The target is a bacterial pyridoxamine 5'-phosphate oxidase: MLNEKLLEVLSHSTDGAISIVTNGDDGPHLVNTWNSYVVVTPEDKLLIPAYGYNKTEKNLSVHNDVTLSIASKEIQGYKAKGTGFILKGTTRFLKSGEDFERMKEKFSWVRAVLEITVSSAKQML

The starting binder is a nanobody of 126 residues: QVQLVESGGGLVQAGGSLRLSCAASGLNLNNITMAWFRRAPGKEREFVAAIVWTFGSTYYADSVKGRFTISRDHAKNTVSLQMNSLRPEDTAVYYCAADWLFRTAYATRPSQYDYWGQGTRVTVSA

Predicted structure:
């Protein structure tokens, strides 16, 4: 079950940027997306539409572990307005099937869908 | 098989109240956004209200804010729309819709939602 505050961050009307980190043979690789691009399934999976992400996909084919940084300036944190999370999880890339097709309806430009199974979500502020 | 079934529509005089219900079956409601849309004669569907099933956050169109209240009942797998201070302009077919959790700014877009009910008619007489 995903943390309720994380779900509020992802669904908030004010957008935010997400960093996605993978590890390749040449070190860490970071790409960005937006809170507004994340869709959360009933199975507690995060779905993220990808247009590029070719290096990210290559890294994940070797080690499917991913780290994400997700935040909102508008949600109350521990001490003040603004909160953020570090998520860790495992991934697969979807290029066909029901979930891919539903994401393509929402994001017509999508090449593949990054599906994340979250193993931990830590509130950092 | 997913089904959303609206009920509670009818004829009511201006200033009156009405409560709509949407029963969901065949759908896991965890991380689902449920919404009400309406279509007046000759117009496109417009957003009325939404609720995130899991944590209950609510969002309203400006035209209904303060008059309408969306709520959920976990035991019955239903979402309700309490409509107070009704006006003739609220006359429409009201539809229940559902989709995966997404940014609430997109909640106003009918194309965002994959699941729809059949609609229930609300008529508000002057």
């Amino acid at each position: 079950m995903l943390n309720e505050k994380l779900l509020e961050v992802l669904s908030h009307s004010t957008d935010g940027a997400i960093s996605i980190v993978t590890n390749g043979d040449d070190g860490p690789h970071l790409v960005n997306t937006w809170n507004s691009y994340v869709v959360v399934t009933p199975e507690d999976k995060l779905l993220i539409p990808a247009y590029g992400y070719n290096k990210t996909e290559k890294n994940l084919s070797v080690h499917n572990d991913v780290t994400l940084s997700i935040a909102s300036k508008e949600i109350q944190g521990y001490k003040a307005k603004g909160t953020g999370f570090i998520l860790k999880g495992t991934t697969r890339f979807l290029k066909s099937g029901e979930d891919f097709e539903r994401m393509k309806e929402k994001f017509s430009w999508v090449r593949a869908v990054l599906e994340i199974t979250v193993s931990s979500a830590k509130q950092m502020l | 098989q997913v089904q959303l079934v609206e009920s509670g529509g009818g004829l009511v005089q201006a200033g009156g109240s009405l409560r709509l219900s949407c029963a969901a079956s065949g759908l896991n409601l965890n991380n689902i956004t449920m919404a009400w849309f309406r279509r007046a004669p000759g117009k496109e569907r417009e957003f009325v209200a939404a609720i995130v099933w899991t944590f209950g956050s609510t969002y309203y169109a400006d035209s209904v804010k303060g008059r309408f209240t969306i709520s959920r009942d976990h035991a019955k797998n239903t979402v309700s729309l309490q409509m107070n201070s009704l006006r003739p302009e609220d006359t429409a077919v009201y539809y229940c819709a559902a989709d995966w959790l997404f940014r609430t700014a997109y909640a106003t877009r009918p194309s965002q939602y994959d699941y729809w009910g059949q609609g229930t008619r609300v008529t508000v007489s002057a």

The site takes in the target's N-terminal helix (E4 to S11), the loop after it (H12 to T14), a stretch of mostly strand and loop from S36 to D44, and a charged helix bearing R102 and K106. The nanobody's CDR1 lies by target P42 and D44, CDR2 meets the N-terminal helix, and CDR3 reaches across the site. Numbering is sequential along each chain and follows no antibody scheme. All structures and outcomes here are computed, and none reflects a measured affinity. Each design is made from, and compared with, the best so far, called the template.

The first design carries N31F in CDR1. Binder N31 rests on target V40 and hydrogen-bonds to target D44 and the T41 backbone. Predicted binding is weaker, and the starting binder remains the template. The variant cannot be placed reliably on the target, but a phenyl ring can make neither hydrogen bond, which is a likely cost.

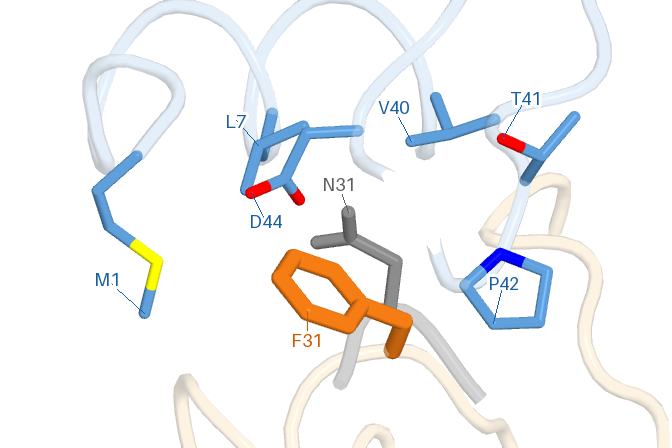
N31F is shown near target V40, T41 and D44, with the old side chain gray, the new one orange and target residues blue. Each close-up shows one of several predicted models, with close polar atoms joined by dashes; the discussion ignores those that don't recur across predictions.

W100F changes a CDR3 tryptophan that spans target V39, T41, P42, L47, D99 and R102. The design comes out behind in the prediction. Its position on the target is uncertain, so there are no new contacts to explain why.

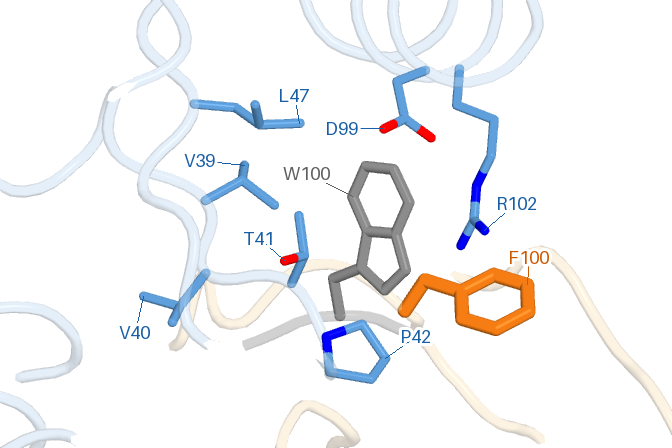
W100F is overlaid on the template's pose, near target V39, P42 and R102.

In CDR2, F55L replaces a ring lying against E4, L7 and E8 of the target's N-terminal helix. Predicted binding is much stronger, and this design becomes the template. Leucine touches the same residues, so the contacts alone do not explain the gain. A smaller, branched side chain may simply fit the helix surface better.

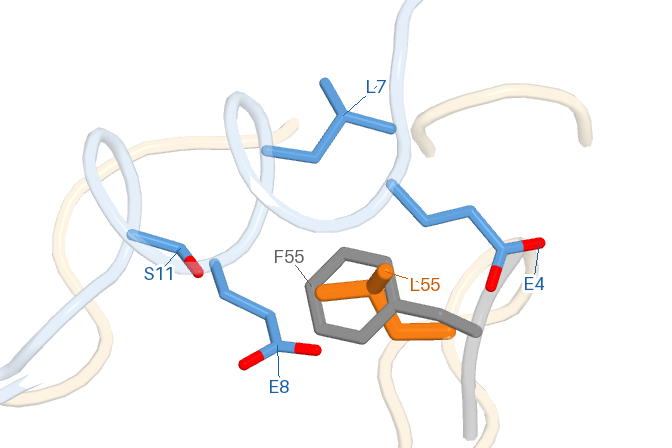
F55L is shown with target E4, L7, E8 and S11.

F102D puts a carboxylate in CDR3, where the phenylalanine only grazes target S11 and V38. The mutation is predicted to be strongly deleterious, and no dependable model of the complex emerges. Since the ring touches so little of the target, its job may be to support the shape of its own loop.

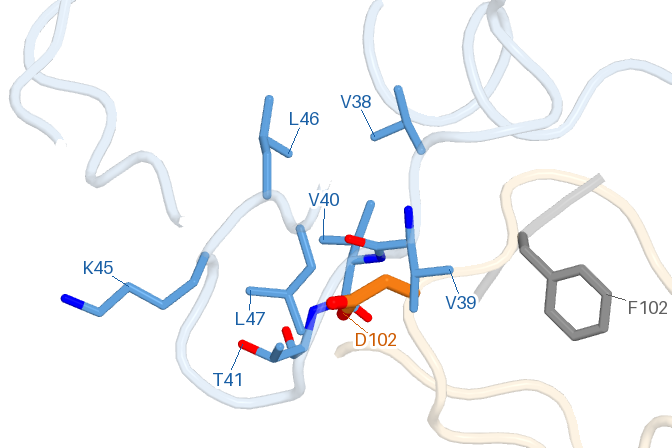
F102D is overlaid on the template's pose, near target V38, V39 and V40.

W100Y returns to the tryptophan that reaches from target V39, T41 and P42 across to D99 and R102. It comes out ahead in the prediction and is carried forward. Tyrosine gives up target L47 and D99 but keeps the other packing and adds a hydrogen bond to target R102. That bond may help, although binder D114 stops packing against the same arginine.

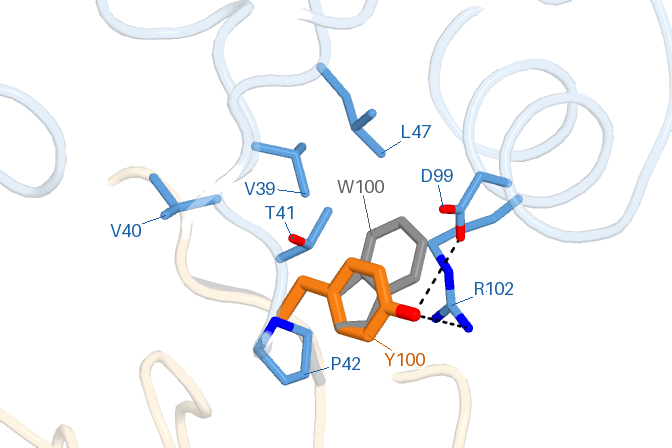
W100Y is shown with target V39, T41, P42 and R102.

F102Y adds a hydroxyl to the binder ring that brushes target S11 and V38. The mutation is predicted to be neutral, so the template keeps F102. The tyrosine leans on target V39 and K106, and binder R103 gains a salt bridge to target D15, while binder L101 loses target L7. These changes may cancel out.

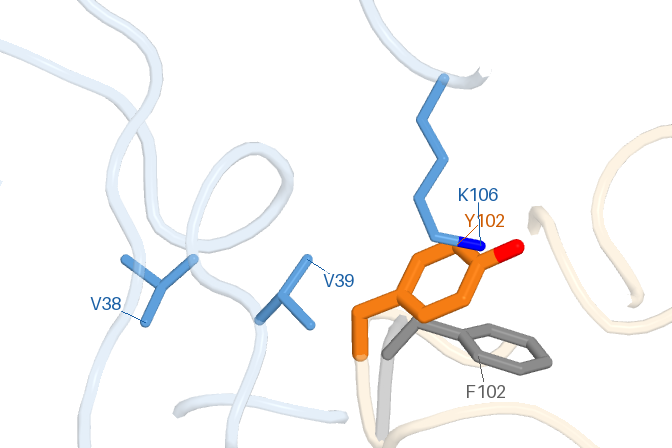
F102Y is shown with target V38, V39 and K106.

The next design pairs R103N with Y106N in CDR3. Binder R103 hydrogen-bonds to the backbone of target S13 and lies against S13 and S36, while binder Y106 also touches target S36. Predicted binding is stronger, and both mutations enter the template. N103 keeps the packing and now bonds to the backbone of target H12 and T14, whereas N106 makes no lasting contact. A short amide plausibly suits this loop's backbone, though this design alone cannot separate the two mutations.

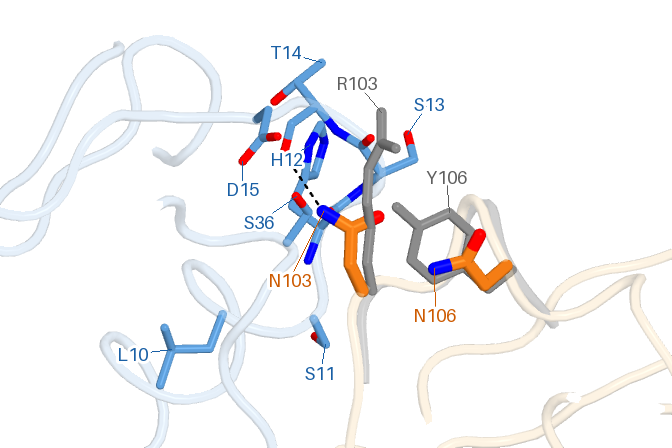
R103N and Y106N are shown with target H12, S13, T14 and S36.

N30F changes a CDR1 asparagine that hydrogen-bonds to target D44 and the P42 backbone. The design falls far behind in the prediction. The ring lies on target M1, P42 and D44 without either bond, and binder N103 and T104 also lose contacts. Nonpolar packing appears to be a poor substitute for hydrogen bonds beside a carboxylate.

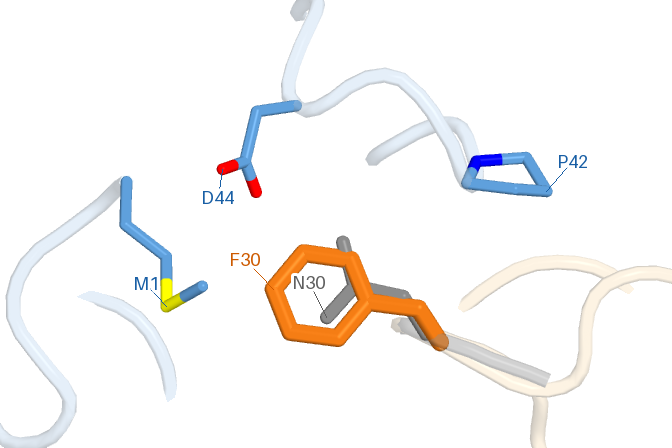
N30F is shown with target M1, P42 and D44.

Y100S and L101I alter neighbouring CDR3 residues. Y100 covers target V39, T41, P42 and R102, while L101 nestles among target L7, L10, S11 and V40 and pairs its backbone with that of V40. Predicted binding is much weaker, with no trustworthy placement of the binder. Serine removes a broad packing surface, and isoleucine branches close to a hydrogen-bonded backbone, so either or both could be responsible.

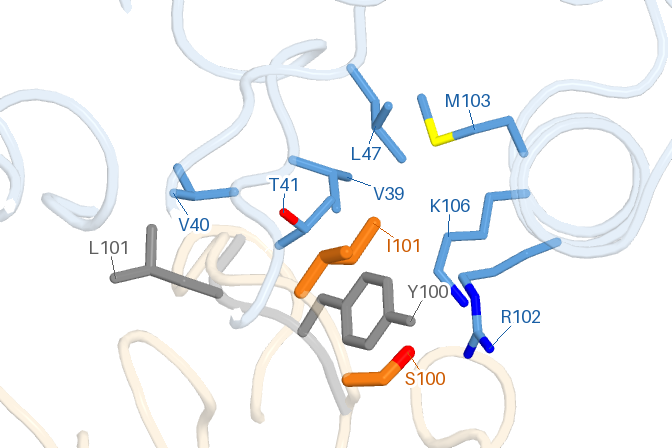
Y100S and L101I are overlaid on the template's pose, near target V39, V40 and R102.

N106Y restores tyrosine at a binder position where asparagine has no steady partner. Predicted binding is essentially unchanged, and the template keeps N106. The ring touches target S36 again, apparently to little effect. This comparison also suggests that R103N supplies the gain in the earlier pair.

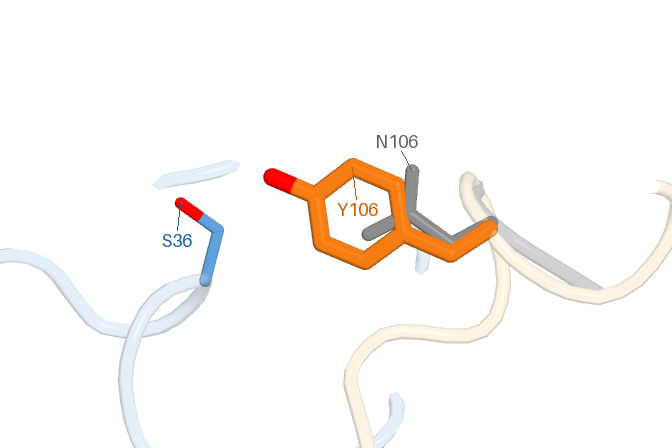
N106Y is shown with target S36.

N31D swaps an amide for a carboxylate at the CDR1 residue that touches target V40 and bonds to target D44 and the T41 backbone. The mutation is predicted to be highly deleterious. Aspartate contacts target L7 and V40 but makes neither bond, and binder Y100 loses its bond to target R102. The likely problem is that a hydrogen-bond donor has become a negative charge beside the target's acidic D44.

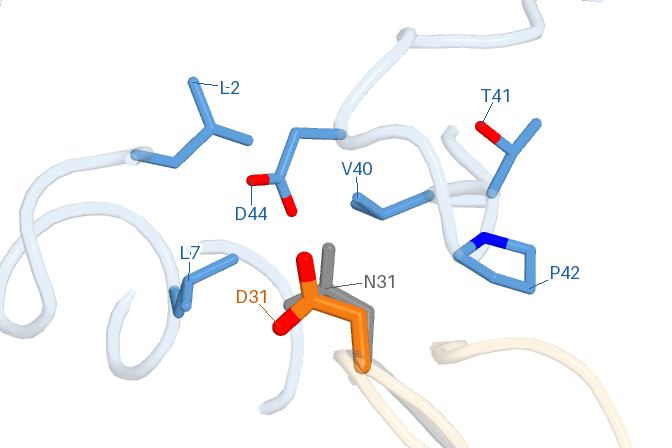
N31D is shown with target L7, V40, T41 and D44.

F102L puts an aliphatic side chain in place of the binder ring that skims target L10, S11 and V38. In the prediction, this design comes out far behind. Leucine touches target K106, and binder T104 and N106 gain hydrogen bonds to the target backbone, but binder Y100, L101 and N103 each lose an interaction. With tyrosine tolerated and both aspartate and leucine costly, an aromatic ring here probably helps organize CDR3.

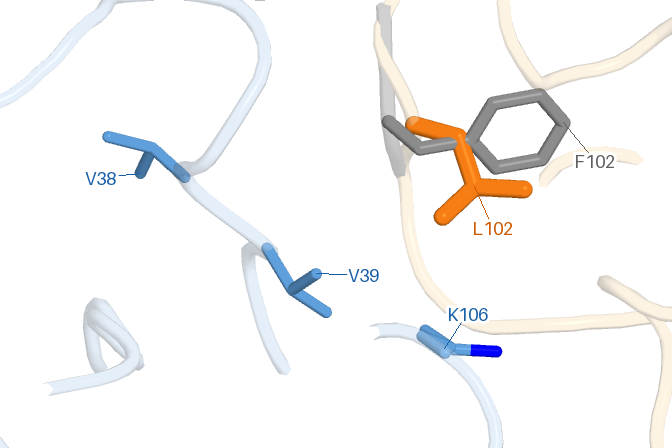
F102L is shown with target V38, V39 and K106.

L101V comes together with Y115H, also in CDR3. The leucine fills the space among target L7, L10, S11 and V40, and the tyrosine hydrogen-bonds to target R102. Predicted binding is weaker. Valine keeps the backbone bond to V40 but no longer reaches L10, histidine hardly meets R102, and binder T104 loses its packing on target S11. Shorter reach at either mutated position could account for the loss.

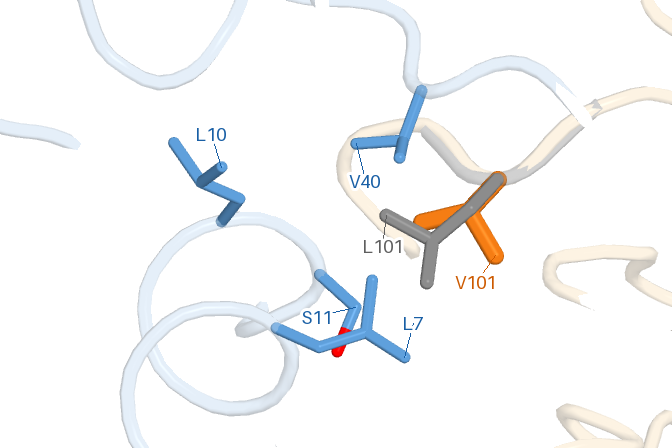
L101V is shown with target L7, L10, S11 and V40.

T104S removes a methyl group from a CDR3 residue that sits against target S11 and bonds to its backbone through both main chain and side chain. The predicted effect is neutral, and T104 stays. Serine loses the packing but keeps those bonds and adds one to the backbone of target S13. The methyl therefore seems dispensable while the hydrogen bonding is preserved.

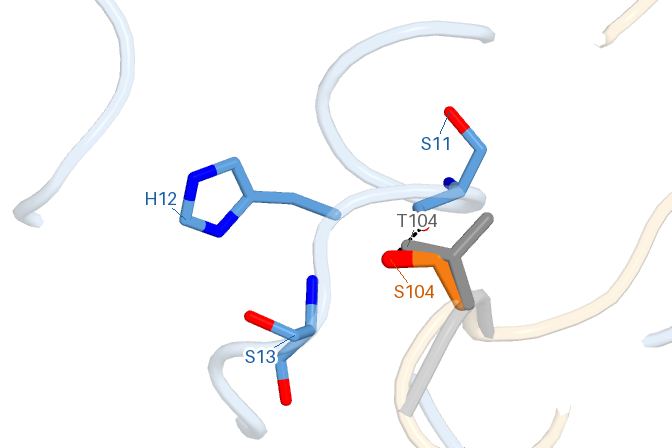
T104S is shown with target S11, H12 and S13.

N31Q lengthens by one methylene the binder side chain that rests on target V40 and links target D44 with the T41 backbone. Predicted binding is much weaker. Glutamine still bonds to D44 and packs more widely, but the T41 bond is gone, as is the bond from binder Y100 to target R102. Taken with the phenylalanine and aspartate results, this suggests that the site needs both asparagine's chemistry and its length.

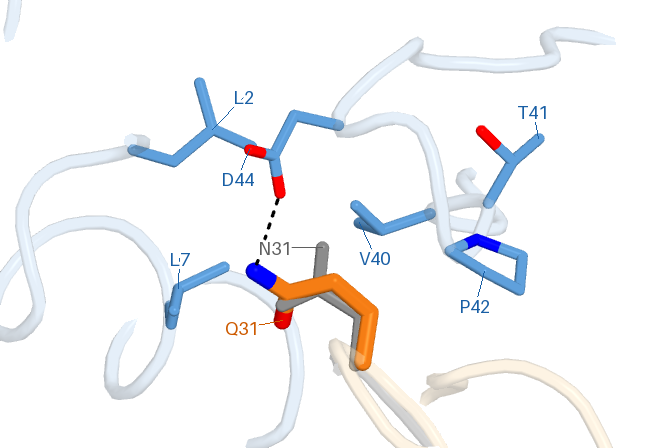
N31Q is shown with target L7, V40, T41, P42 and D44.

Y100F removes the hydroxyl through which the binder's tyrosine bonds to target R102. The design comes out level in the prediction, so Y100 stays. Phenylalanine still covers target V39, T41, P42 and R102, which suggests that the ring matters more than the bond. The same residue is predicted to be deleterious in place of the starting binder's W100, so its effect seems to depend on the surrounding sequence.

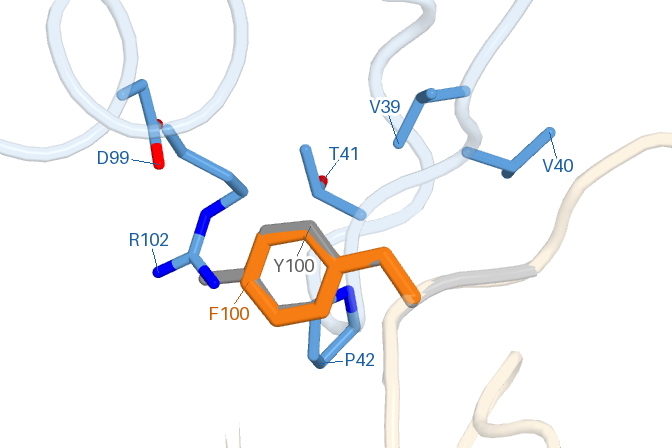
Y100F is shown with target V39, T41, P42 and R102.

L55R brings a positive charge to the CDR2 position that lies on target E4, L7 and E8. It is predicted to be strongly deleterious. Arginine forms a salt bridge with E8 but leaves E4 and L7, and binder Y100, L101 and N103 lose contacts too. Although this helix carries acidic residues, a charge pair apparently cannot replace close nonpolar packing.

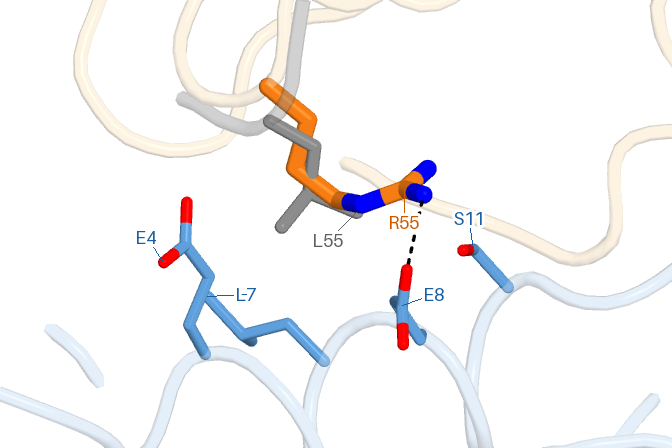
L55R is shown with target E4, L7, E8 and S11.

N103H and A105L enlarge two CDR3 residues. N103 bonds to the backbone of target H12 and T14 and touches target S13 and S36, while A105 sits on S13. The design comes out far behind in the prediction. Histidine keeps both bonds and touches more of the target, but leucine scarcely meets S13, and binder I32, Y100 and T104 lose interactions. The extra bulk may displace the loop, though neither mutation can be blamed alone.

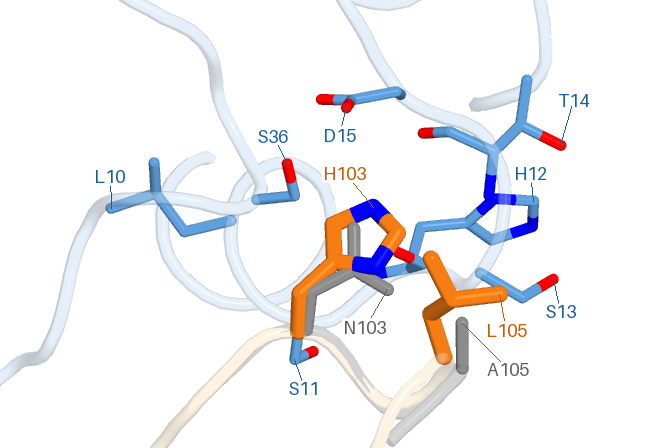
N103H and A105L are shown with target H12, S13, T14 and S36.

The best design in the series carries F55L, W100Y, R103N and Y106N, and its predicted binding is much stronger than the starting binder's, with a confidently modelled interface. Its sequence is: QVQLVESGGGLVQAGGSLRLSCAASGLNLNNITMAWFRRAPGKEREFVAAIVWTLGSTYYADSVKGRFTISRDHAKNTVSLQMNSLRPEDTAVYYCAADYLFNTANATRPSQYDYWGQGTRVTVSA

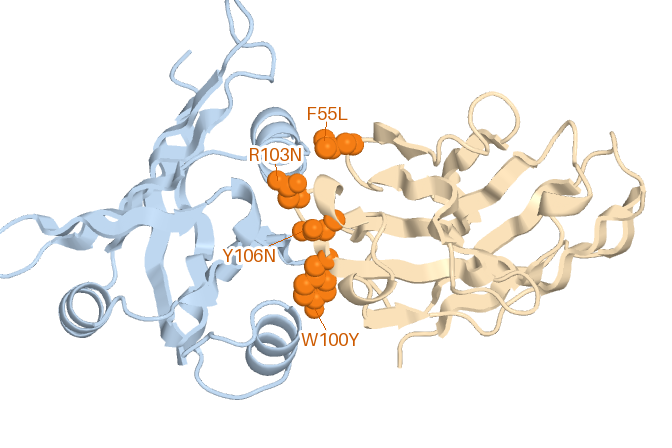
The whole final complex is shown with the target pale blue, the binder pale orange and the side chains that differ from the start as orange spheres.

Against this target, the predictions favor short polar side chains facing backbone groups and well-fitted nonpolar ones on the helix and strand. In CDR1, that means asparagines at 30 and 31, bonding to target D44 and the backbone of T41 and P42. In CDR2, leucine at 55 suits the N-terminal helix better than phenylalanine or arginine does.

In CDR3, they favor tyrosine at 100, or phenylalanine once the other mutations are present, with leucine at 101 paired to target V40 and an aromatic ring at 102 despite its sparse contacts. Asparagine at 103 and threonine or serine at 104 engage the target backbone from S11 to T14, while binder position 106 accepts asparagine or tyrosine. Binder D99 and D114 form modelled salt bridges with the target's charged helix, though no design tests them. The changes to avoid are added bulk at binder 30, added length or negative charge at 31, arginine at 55, loss of the ring at 102, and the paired mutations that shrink 100 or 101 or enlarge 103 and 105.